Arsenate reductase from Bacteroidota offers a binder a chemically mixed site. A strand carrying a tryptophan runs into a loop, and acidic and basic side chains lie close by. A nanobody has to cover the greasy ring while satisfying the backbone and charges around it. The structures here, like every change in binding, are computed rather than measured.

Target sequence: MITLLHNPACSKSSCAMDYSLQFPGLAIQTRWYVQDPLSKTELQELVQKLQLPAREIVRITEKDFIAQFGTETLDEETYLDILVQQPQFLQRPILIDGNTAFIGRPPELILDYLSAKAQA

Starting nanobody: QVQLQESGGGLVQAGGSLRLSCAASGRTSSIRVMGWFRQAPGKEREFVAAVNWRYGITYNADSVKGRFTISRDNAKNTVSLQMNSLKPEDTAVYYCAANSRSPDTSDYLSYWGQGTQVTVSS

In silico complex, binder last:
């Protein structure tokens, strides 16, 4: 089961598409993470799968983020608490495949990964 | 398993209104979000509106803000989309969609309706 963390309300090319329609032979499920926010436990699991600091899954360069939280590095738990309350700050897109995950930036990385999975 | 059935599509004059409805059946207790997407000919499917089941918070795409209102009826497992001040660019197939999560496996599943045509004539 492949899970794509996606914001369908985002039209920017960097947000990627819902690829489930392009790869009908793959079991791809799209989680609308703004409309159905991840819990703290889910975020902790995501950080484990990504093997990245929590700061790396937050959109820390966004103007709205900087206005609320500044530019200084925060505690790991503080980043996760922010994402529980304000899921729009989650970095996107993110692909989860079993025990692994990655951030698709640039978004072509998602398409390349799925294309390789479809050929295997 | 969740099944979604749309109703309420049709032909309407610009400036008019339509109300779409989507009824969910099956394992509806697992639903976390329900909403609407649309696809015009030659375009990608785009988000229109959604409602979070737990908190009742609604989300609208900017292109329909102030004109469309999503609402839910938890007792009937339905969502409705009230579409006012319709424009020809609103012409599309409208799809009901739901995201659900199994309480047992945490599997996250997406369900889609068959779509209903909305045509807005100038």
């Amino acid at each position: 089961m492949i899970t794509l963390l996606h914001n369908p309300a985002c039209s920017k090319s960097s947000c990627a598409m819902d690829y489930s329609l392009q790869f009908p032979g793959l079991a791809i499920q799209t989680r609308w993470y703004v409309q159905d926010p991840l819990s703290k436990t889910e975020l902790q699991e995501l950080v484990q799968k990504l093997q990245l600091p929590a700061r790396e899954i937050v959109r820390i360069t966004e103007k709205d983020f900087i206005a609320q939280f500044g530019t200084e590095t925060l505690d790991e738990e503080t980043y996760l608490d922010i994402l529980v309350q304000q899921p729009q700050f989650l970095q996107r897109p993110i692909l989860i495949d079993g025990n692994t995950a990655f951030i698709g930036r640039p978004p072509e990385l998602i398409l390349d990964y799925l294309s390789a999975k479809a050929q295997a | 398993q969740v099944q979604l059935q749309e109703s309420g599509g049709g032909l309407v004059q610009a400036g008019g209104s339509l109300r779409l409805s989507c009824a969910a059946s099956g394992r509806t207790s697992s639903i976390r979000v329900m909403g609407w997407f649309r696809q015009a000919p030659g375009k990608e499917r785009e988000f229109v509106a959604a409602v979070n089941w737990r908190y009742g918070i609604t989300y609208n795409a900017d292109s329909v803000k102030g004109r469309f209102t999503i609402s839910r009826d938890n007792a009937k497992n339905t969502v409705s989309l009230q579409m006012n001040s319709l424009k020809p660019e609103d012409t599309a197939v409208y799809y009901c969609a739901a995201n659900s999560r199994s309480p047992d496996t945490s599997d996250y599943l997406s369900y889609w309706g068959q779509g209903t045509q909305v045509t807005v004539s100038s």

Numbering is sequential along each chain, not by an antibody scheme. At the start, the binder's Val33, Phe37, Ala97 and Asn99 gather around target Trp32. Binder Arg32 and Tyr108 engage target Asp36, while Arg101 pairs with target Glu42. Mutations are always in the binder, and each mutant is compared with the template, the best design so far.

## Mutant 1

The binder is changed by V33I+Y108R, and a large loss of binding is predicted. In the template, Val33 of CDR1 nestles against target Trp32, Gln35 and Asp36, while Tyr108 of CDR3 lies against target Arg31 and hydrogen-bonds to Asp36. The mutant has no reliable pose. An arginine could suit Asp36 but may be repelled by Arg31, and isoleucine may crowd its pocket.

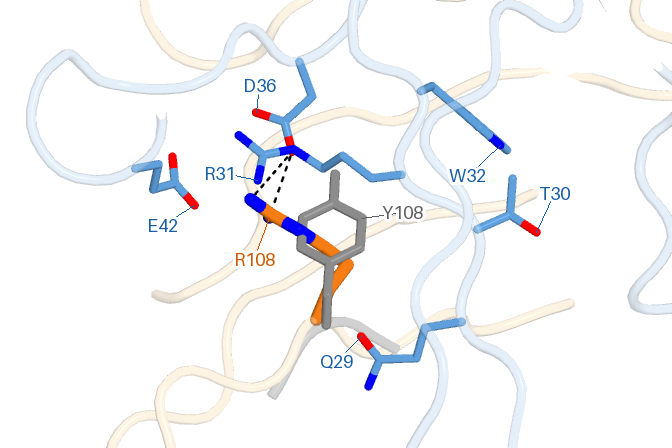
Y108R near target Arg31 and Asp36, with the old side chain gray, the new one orange and target residues blue. These views use one predicted model apiece and draw its polar contacts as dashes; the description keeps to bonds found in a majority of the models.

## Mutant 2

Once V33L+Y108F is in the sequence, predicted affinity is much lower, and the complex cannot be placed with confidence. These are conservative swaps, but phenylalanine lacks the hydroxyl that can bond to target Asp36, and leucine branches differently from valine. Either could be responsible.

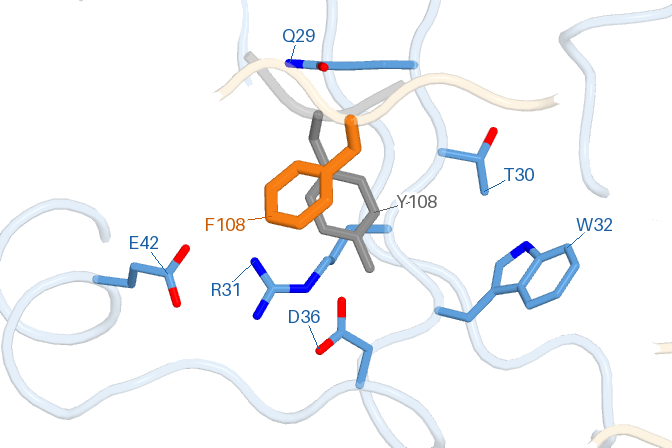
Y108F beside target Arg31, Trp32 and Asp36.

## Mutant 3

The N52Q+A97I+R101H+S110Y mutant is expected to bind far less tightly than the template. Asn52 of CDR2 bonds to the backbone of target Gln35. In CDR3, Ala97 touches target Trp32, Arg101 pairs with Glu42, and Ser110 bonds to Gln29 and Thr30. No dependable pose emerges, but added bulk and a weakened positive charge are plausible causes.

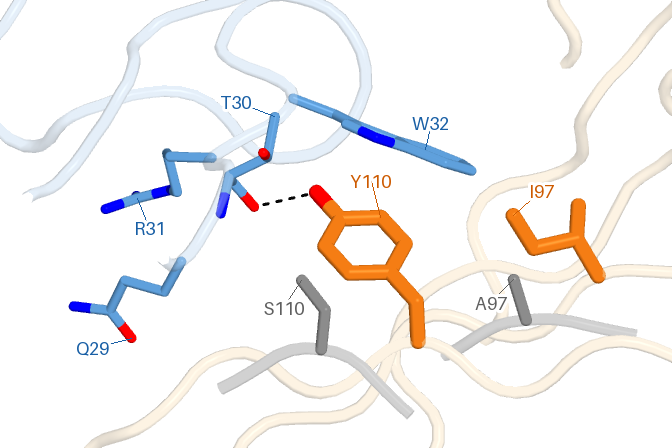
S110Y and A97I with target Gln29, Thr30 and Trp32.

## Mutant 4

Consider R32I+Y108F: modelled affinity is sharply lowered, and the docking becomes uncertain. Isoleucine removes the like-charge encounter between binder Arg32 and target Arg31, but also the salt bridge to target Asp36. With the Tyr108 hydroxyl gone too, that carboxylate is probably left short of polar partners.

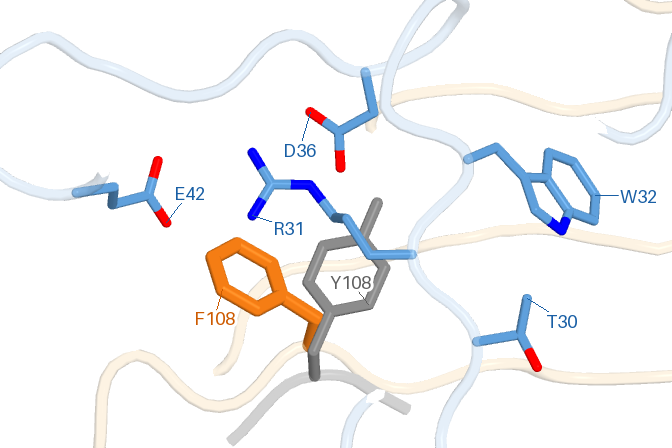
Y108F near target Arg31, Asp36 and Glu42.

## Mutant 5

For binding, Y59M+Y108N is predicted to be badly impaired. Tyr59 of CDR2 rests against target Gln35, and Tyr108 spans target Arg31 and Asp36. Methionine has no flat face, and asparagine may be too short to do the tyrosine's job, though no trustworthy pose is available to check.

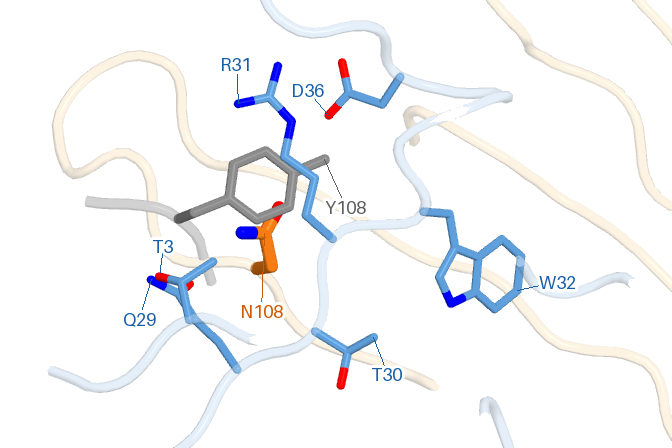
Y108N with target Gln29, Arg31 and Asp36.

## Mutant 6

The binder takes R32H+V33I+N99D+S110T, and predicted binding falls steeply, with no settled pose. In the template, Asn99 of CDR3 touches target Trp32 and bonds to its backbone. Aspartate cannot donate a hydrogen bond and brings negative charge toward target Asp36, just as histidine gives up the Arg32 salt bridge. The extra bulk at 33 and 110 may also contribute.

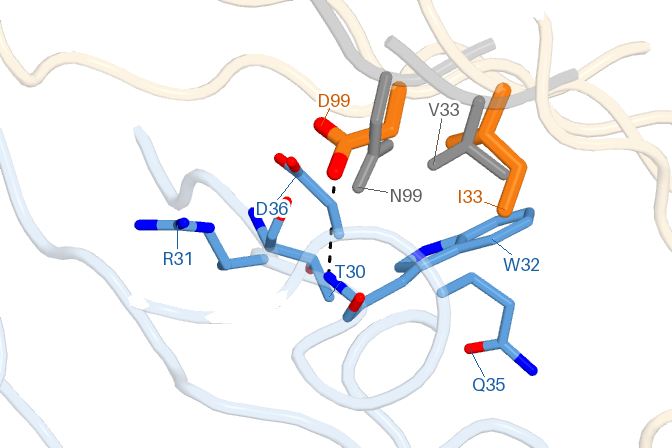
N99D and V33I around target Trp32, Gln35 and Asp36.

## Mutant 7

With Y59F+S110R in place, predicted affinity is essentially unchanged, so the template stays. Phe59 keeps target Gln35 and adds Val34. Arg110 trades the serine's bonds to target Gln29 and Thr30 for a salt bridge with Asp18, a hydrogen bond to Ser20 and contact with Trp32. Elsewhere, binder Tyr108 loses its bond to target Asp36, among other shifts, so gains and losses may cancel.

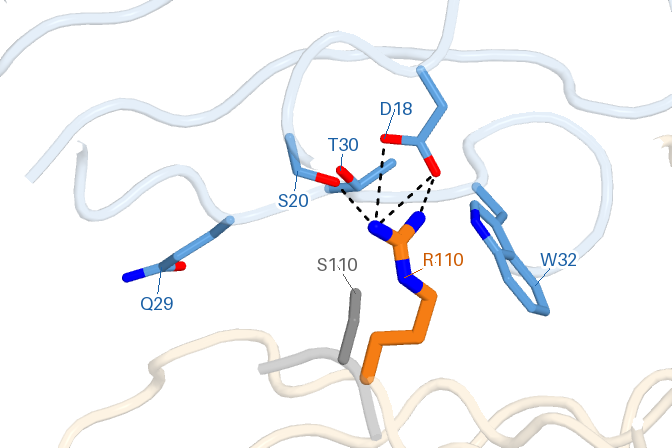
S110R with target Asp18, Ser20 and Trp32.

## Mutant 8

N99Q+S110Q is predicted to bind more tightly than the template, and replaces it. Longer than asparagine by a methylene, Gln99 keeps its hold on target Trp32 and also reaches the backbone of Thr30. Gln110 gives up the serine's hydrogen bonds and leans on Trp32, while binder Ala97 loses its contact there. The pair seems to fit the strand and ring better, though neither can be credited separately.

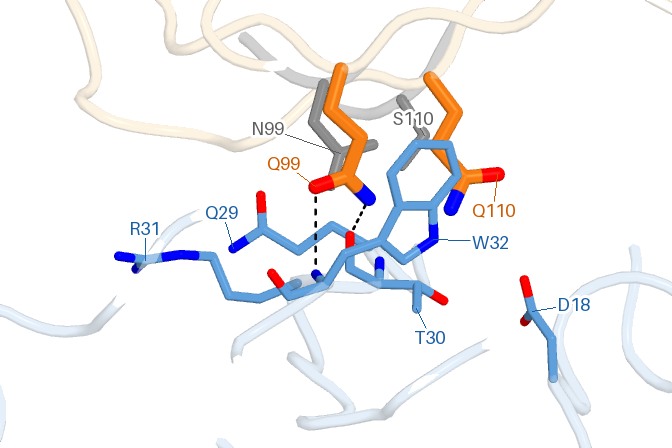
N99Q and S110Q along target Thr30, Arg31 and Trp32.

## Mutant 9

Next comes N52L+Q99L+Y108G+Q110Y, whose computed affinity is greatly reduced. The side chains at 52 and 99 can no longer bond to the target backbone, and tyrosine puts a bulky ring beside target Trp32. Glycine deletes the Tyr108 ring, now lying against target Gln29 and Arg31, and may loosen CDR3. Without a credible pose, the blame cannot be divided.

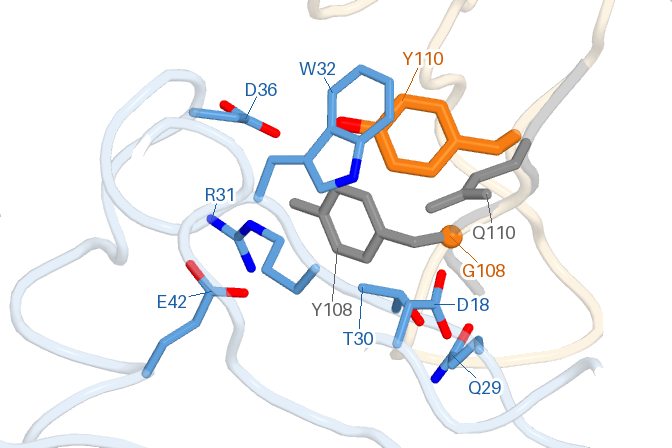
Q110Y and Y108G laid onto the template's pose, near target Arg31, Trp32 and Asp36.

## Mutant 10

Binding by Q99A+Q110S is predicted to be impaired. Ala99 still touches target Trp32 but loses the backbone hydrogen bonds, and Ser110 leaves the ring and only grazes Thr30. Binder Tyr108 gains contact with target Thr30 and Asp36 but drops its bond to Arg31. The short side chains probably leave the tryptophan poorly covered.

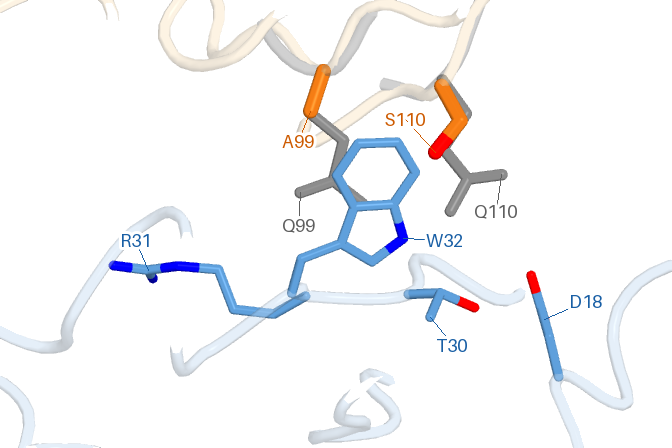
Q99A and Q110S beside target Thr30 and Trp32.

## Mutant 11

The binder is changed by Y55R+S106N; predicted binding is enhanced, and this becomes the template. Neither position 55 in CDR2 nor 106 in CDR3 touches the target consistently, before or after, so the contacts do not explain the gain. An effect on loop shape or overall charge is possible.

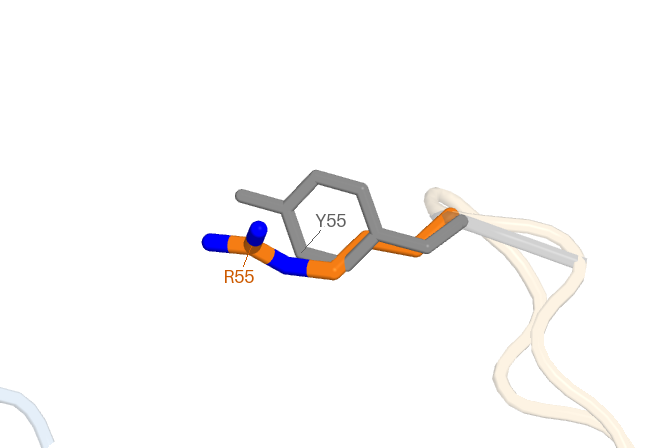
Y55R, with no target residue close enough to be drawn.

## Mutant 12

Once Q99L+S100A+S102D+L109T is introduced, predicted affinity is higher, and all four mutations are carried forward. Leu99 forfeits the glutamine's backbone bonds but stays against target Trp32, a natural partner for an aliphatic side chain. The other mutated CDR3 positions make no lasting contact. Binder Tyr108 now also rests against target Asp36, and Gln110 bonds to Asp18, suggesting a better-seated loop. Q99L also appeared in mutant 9, so its value must be read alongside its companions.

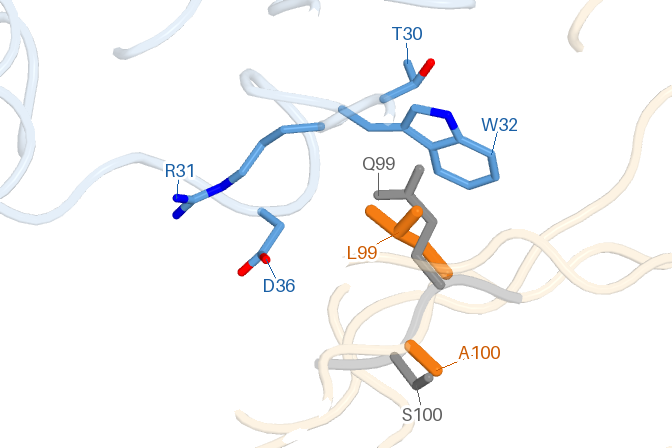
Q99L and S100A near target Thr30, Trp32 and Asp36.

## Mutant 13

I57N+L99Q+D102S+Q110F is expected to bind much less tightly than the template. Positions 57 and 102 stay clear of the target, and Gln99 regains a bond to the backbone of target Trp32. Phe110 touches that ring but cannot bond to target Asp18, and binder Tyr108 leaves Asp36 for contact with Gln29. Losing hold of these carboxylates may outweigh the restored backbone bond.

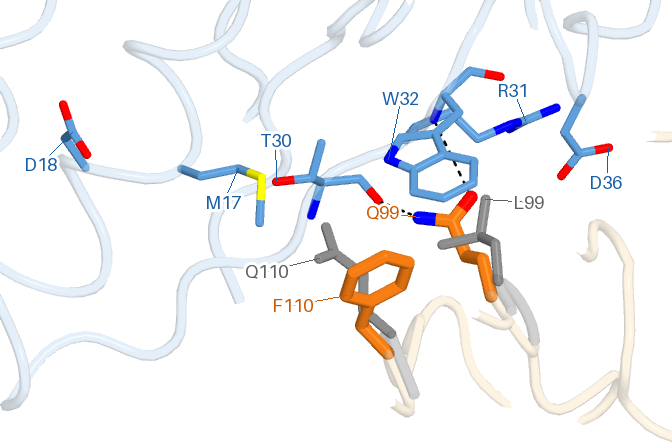
L99Q and Q110F with target Asp18, Trp32 and Asp36.

## Mutant 14

Consider Y59K+Y108H: predicted affinity drops a long way, and no convincing pose is found. By now Tyr59 lies against target Val34 and Gln35 and bonds to the Val34 backbone, while Tyr108 hydrogen-bonds to target Arg31 and Asp36. Lysine lacks the broad ring, and histidine probably falls short of the tyrosine's reach.

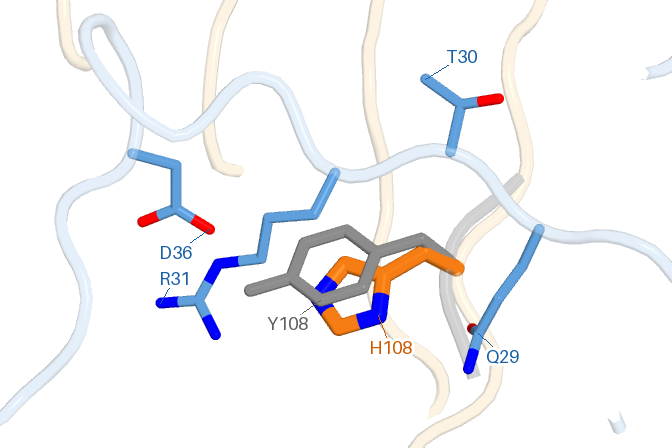
Y108H laid onto the template's pose, by target Gln29, Arg31 and Asp36.

## Mutant 15

In the model, binding by V33L+L99F is severely impaired. Val33 and Leu99 both sit against target Trp32, and each replacement is larger. The mutant's placement is unreliable, but overcrowding is a reasonable inference: hydrophobicity helps only if the shape fits.

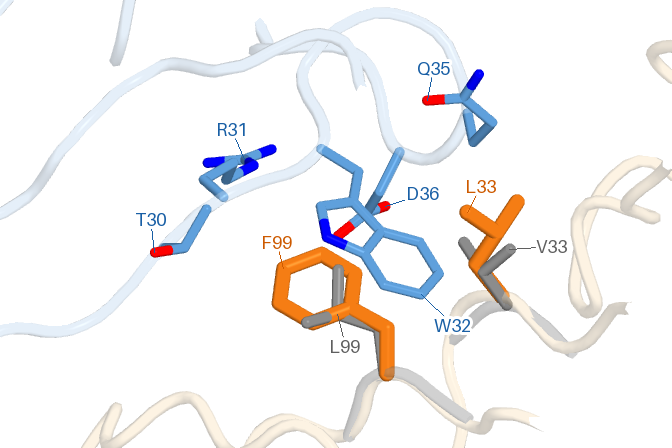
V33L and L99F laid onto the template's pose, around target Trp32, Gln35 and Asp36.

## Mutant 16

The binder receives Y59E+A97E, and a major loss of binding is predicted, with no well-defined complex. Glu59 replaces the ring against target Val34 and Gln35. Ala97 only brushes target Trp32, but a glutamate there could force a charge into largely nonpolar surroundings, where shedding its water is costly.

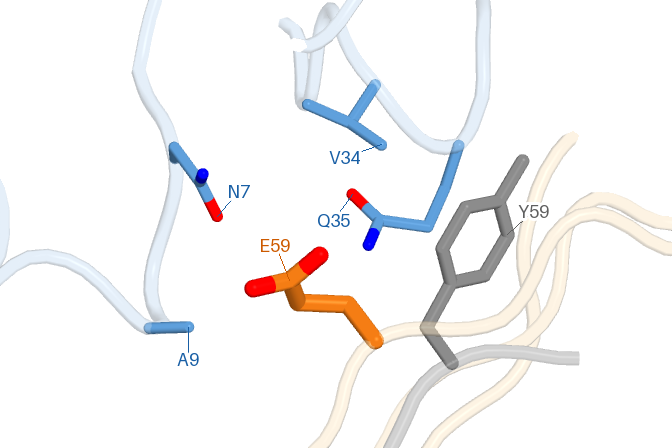
Y59E near target Ala9, Val34 and Gln35.

## Mutant 17

With R55F+L99Q, predicted affinity is lower. Arg55 just skims target Pro37, and Phe55 makes no stable contact. Gln99 bonds to target Asp36 and the Trp32 backbone, and Gln110 gains a bond to the Thr30 backbone. However, binder Tyr108 loses its bond to Asp36, and Arg101 its salt bridge to target Glu42. Tyr108 also lets go in mutant 13, which shares L99Q, hinting that leucine suits this version of the loop.

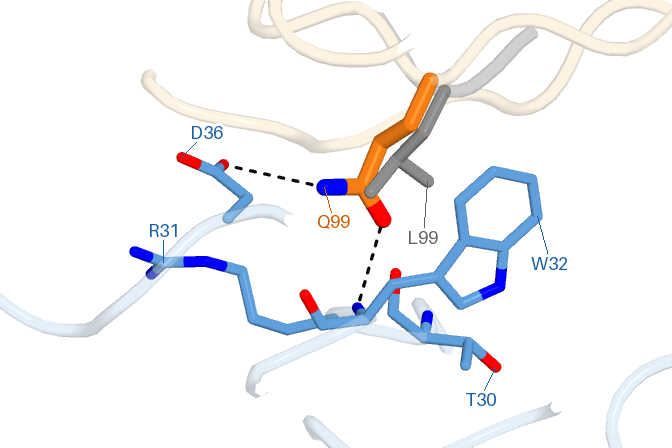
L99Q beside target Thr30, Trp32 and Asp36.

## Mutant 18

R32S+Q110A is predicted to bind far more weakly than the template, and its position on the target is uncertain. Serine cannot replace the Arg32 salt bridge to target Asp36. Alanine cannot bond to target Asp18 and offers Trp32 little surface. The binder probably loses anchors on both sides of the tryptophan.

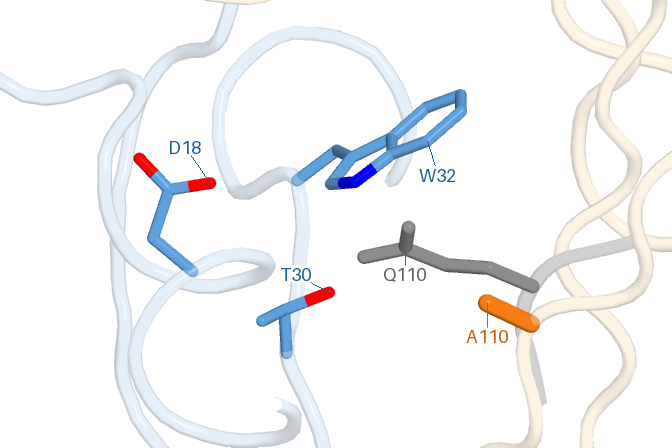
Q110A with target Asp18, Thr30 and Trp32.

## What the target asks of a binder

The best design overall is mutant 12, which carries Y55R+N99L+S100A+S102D+S106N+L109T+S110Q relative to the start. It is predicted to bind far better, with a confidently modelled interface.

Final nanobody: QVQLQESGGGLVQAGGSLRLSCAASGRTSSIRVMGWFRQAPGKEREFVAAVNWRRGITYNADSVKGRFTISRDNAKNTVSLQMNSLKPEDTAVYYCAALARDPDTNDYTQYWGQGTQVTVSS

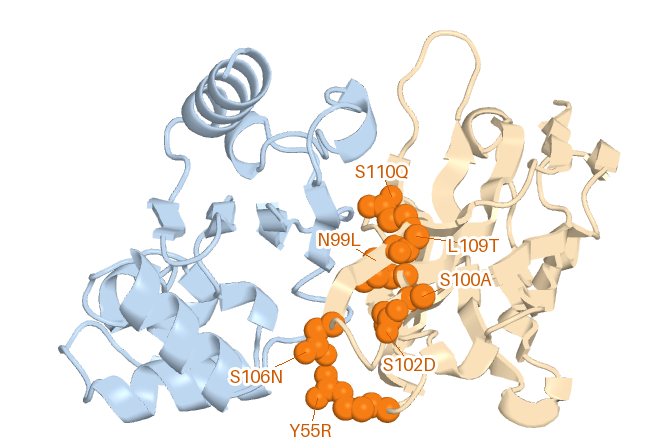
The final complex, with the target pale blue, the binder pale orange and side chains that differ from the start as orange spheres.

The predictions favor a snug cover for target Trp32, made by binder Val33, Phe37, Leu99 and Gln110. Position 99 does best with a medium-sized, uncharged side chain, and 110 with a long polar one that also reaches target Asp18. Framework Phe37 and Phe47, never varied, meet target Pro8.

Around this core, they favor polar partners for the target's charges: binder Arg32 for Asp36, Arg101 for Glu42, and Tyr108 bridging Arg31 and Asp36. Binder Asn52 holds the backbone of target Gln35, and an aromatic ring at 59 covers Val34 and Gln35, with phenylalanine apparently tolerated.

They argue against replacing Tyr108 or Arg32, enlarging Val33 or Ala97, or putting an aromatic ring at 110, since every mutant doing so fares far worse. All these mutations came with others, however, so the evidence points to sensitive positions without fixing the cost of any single change.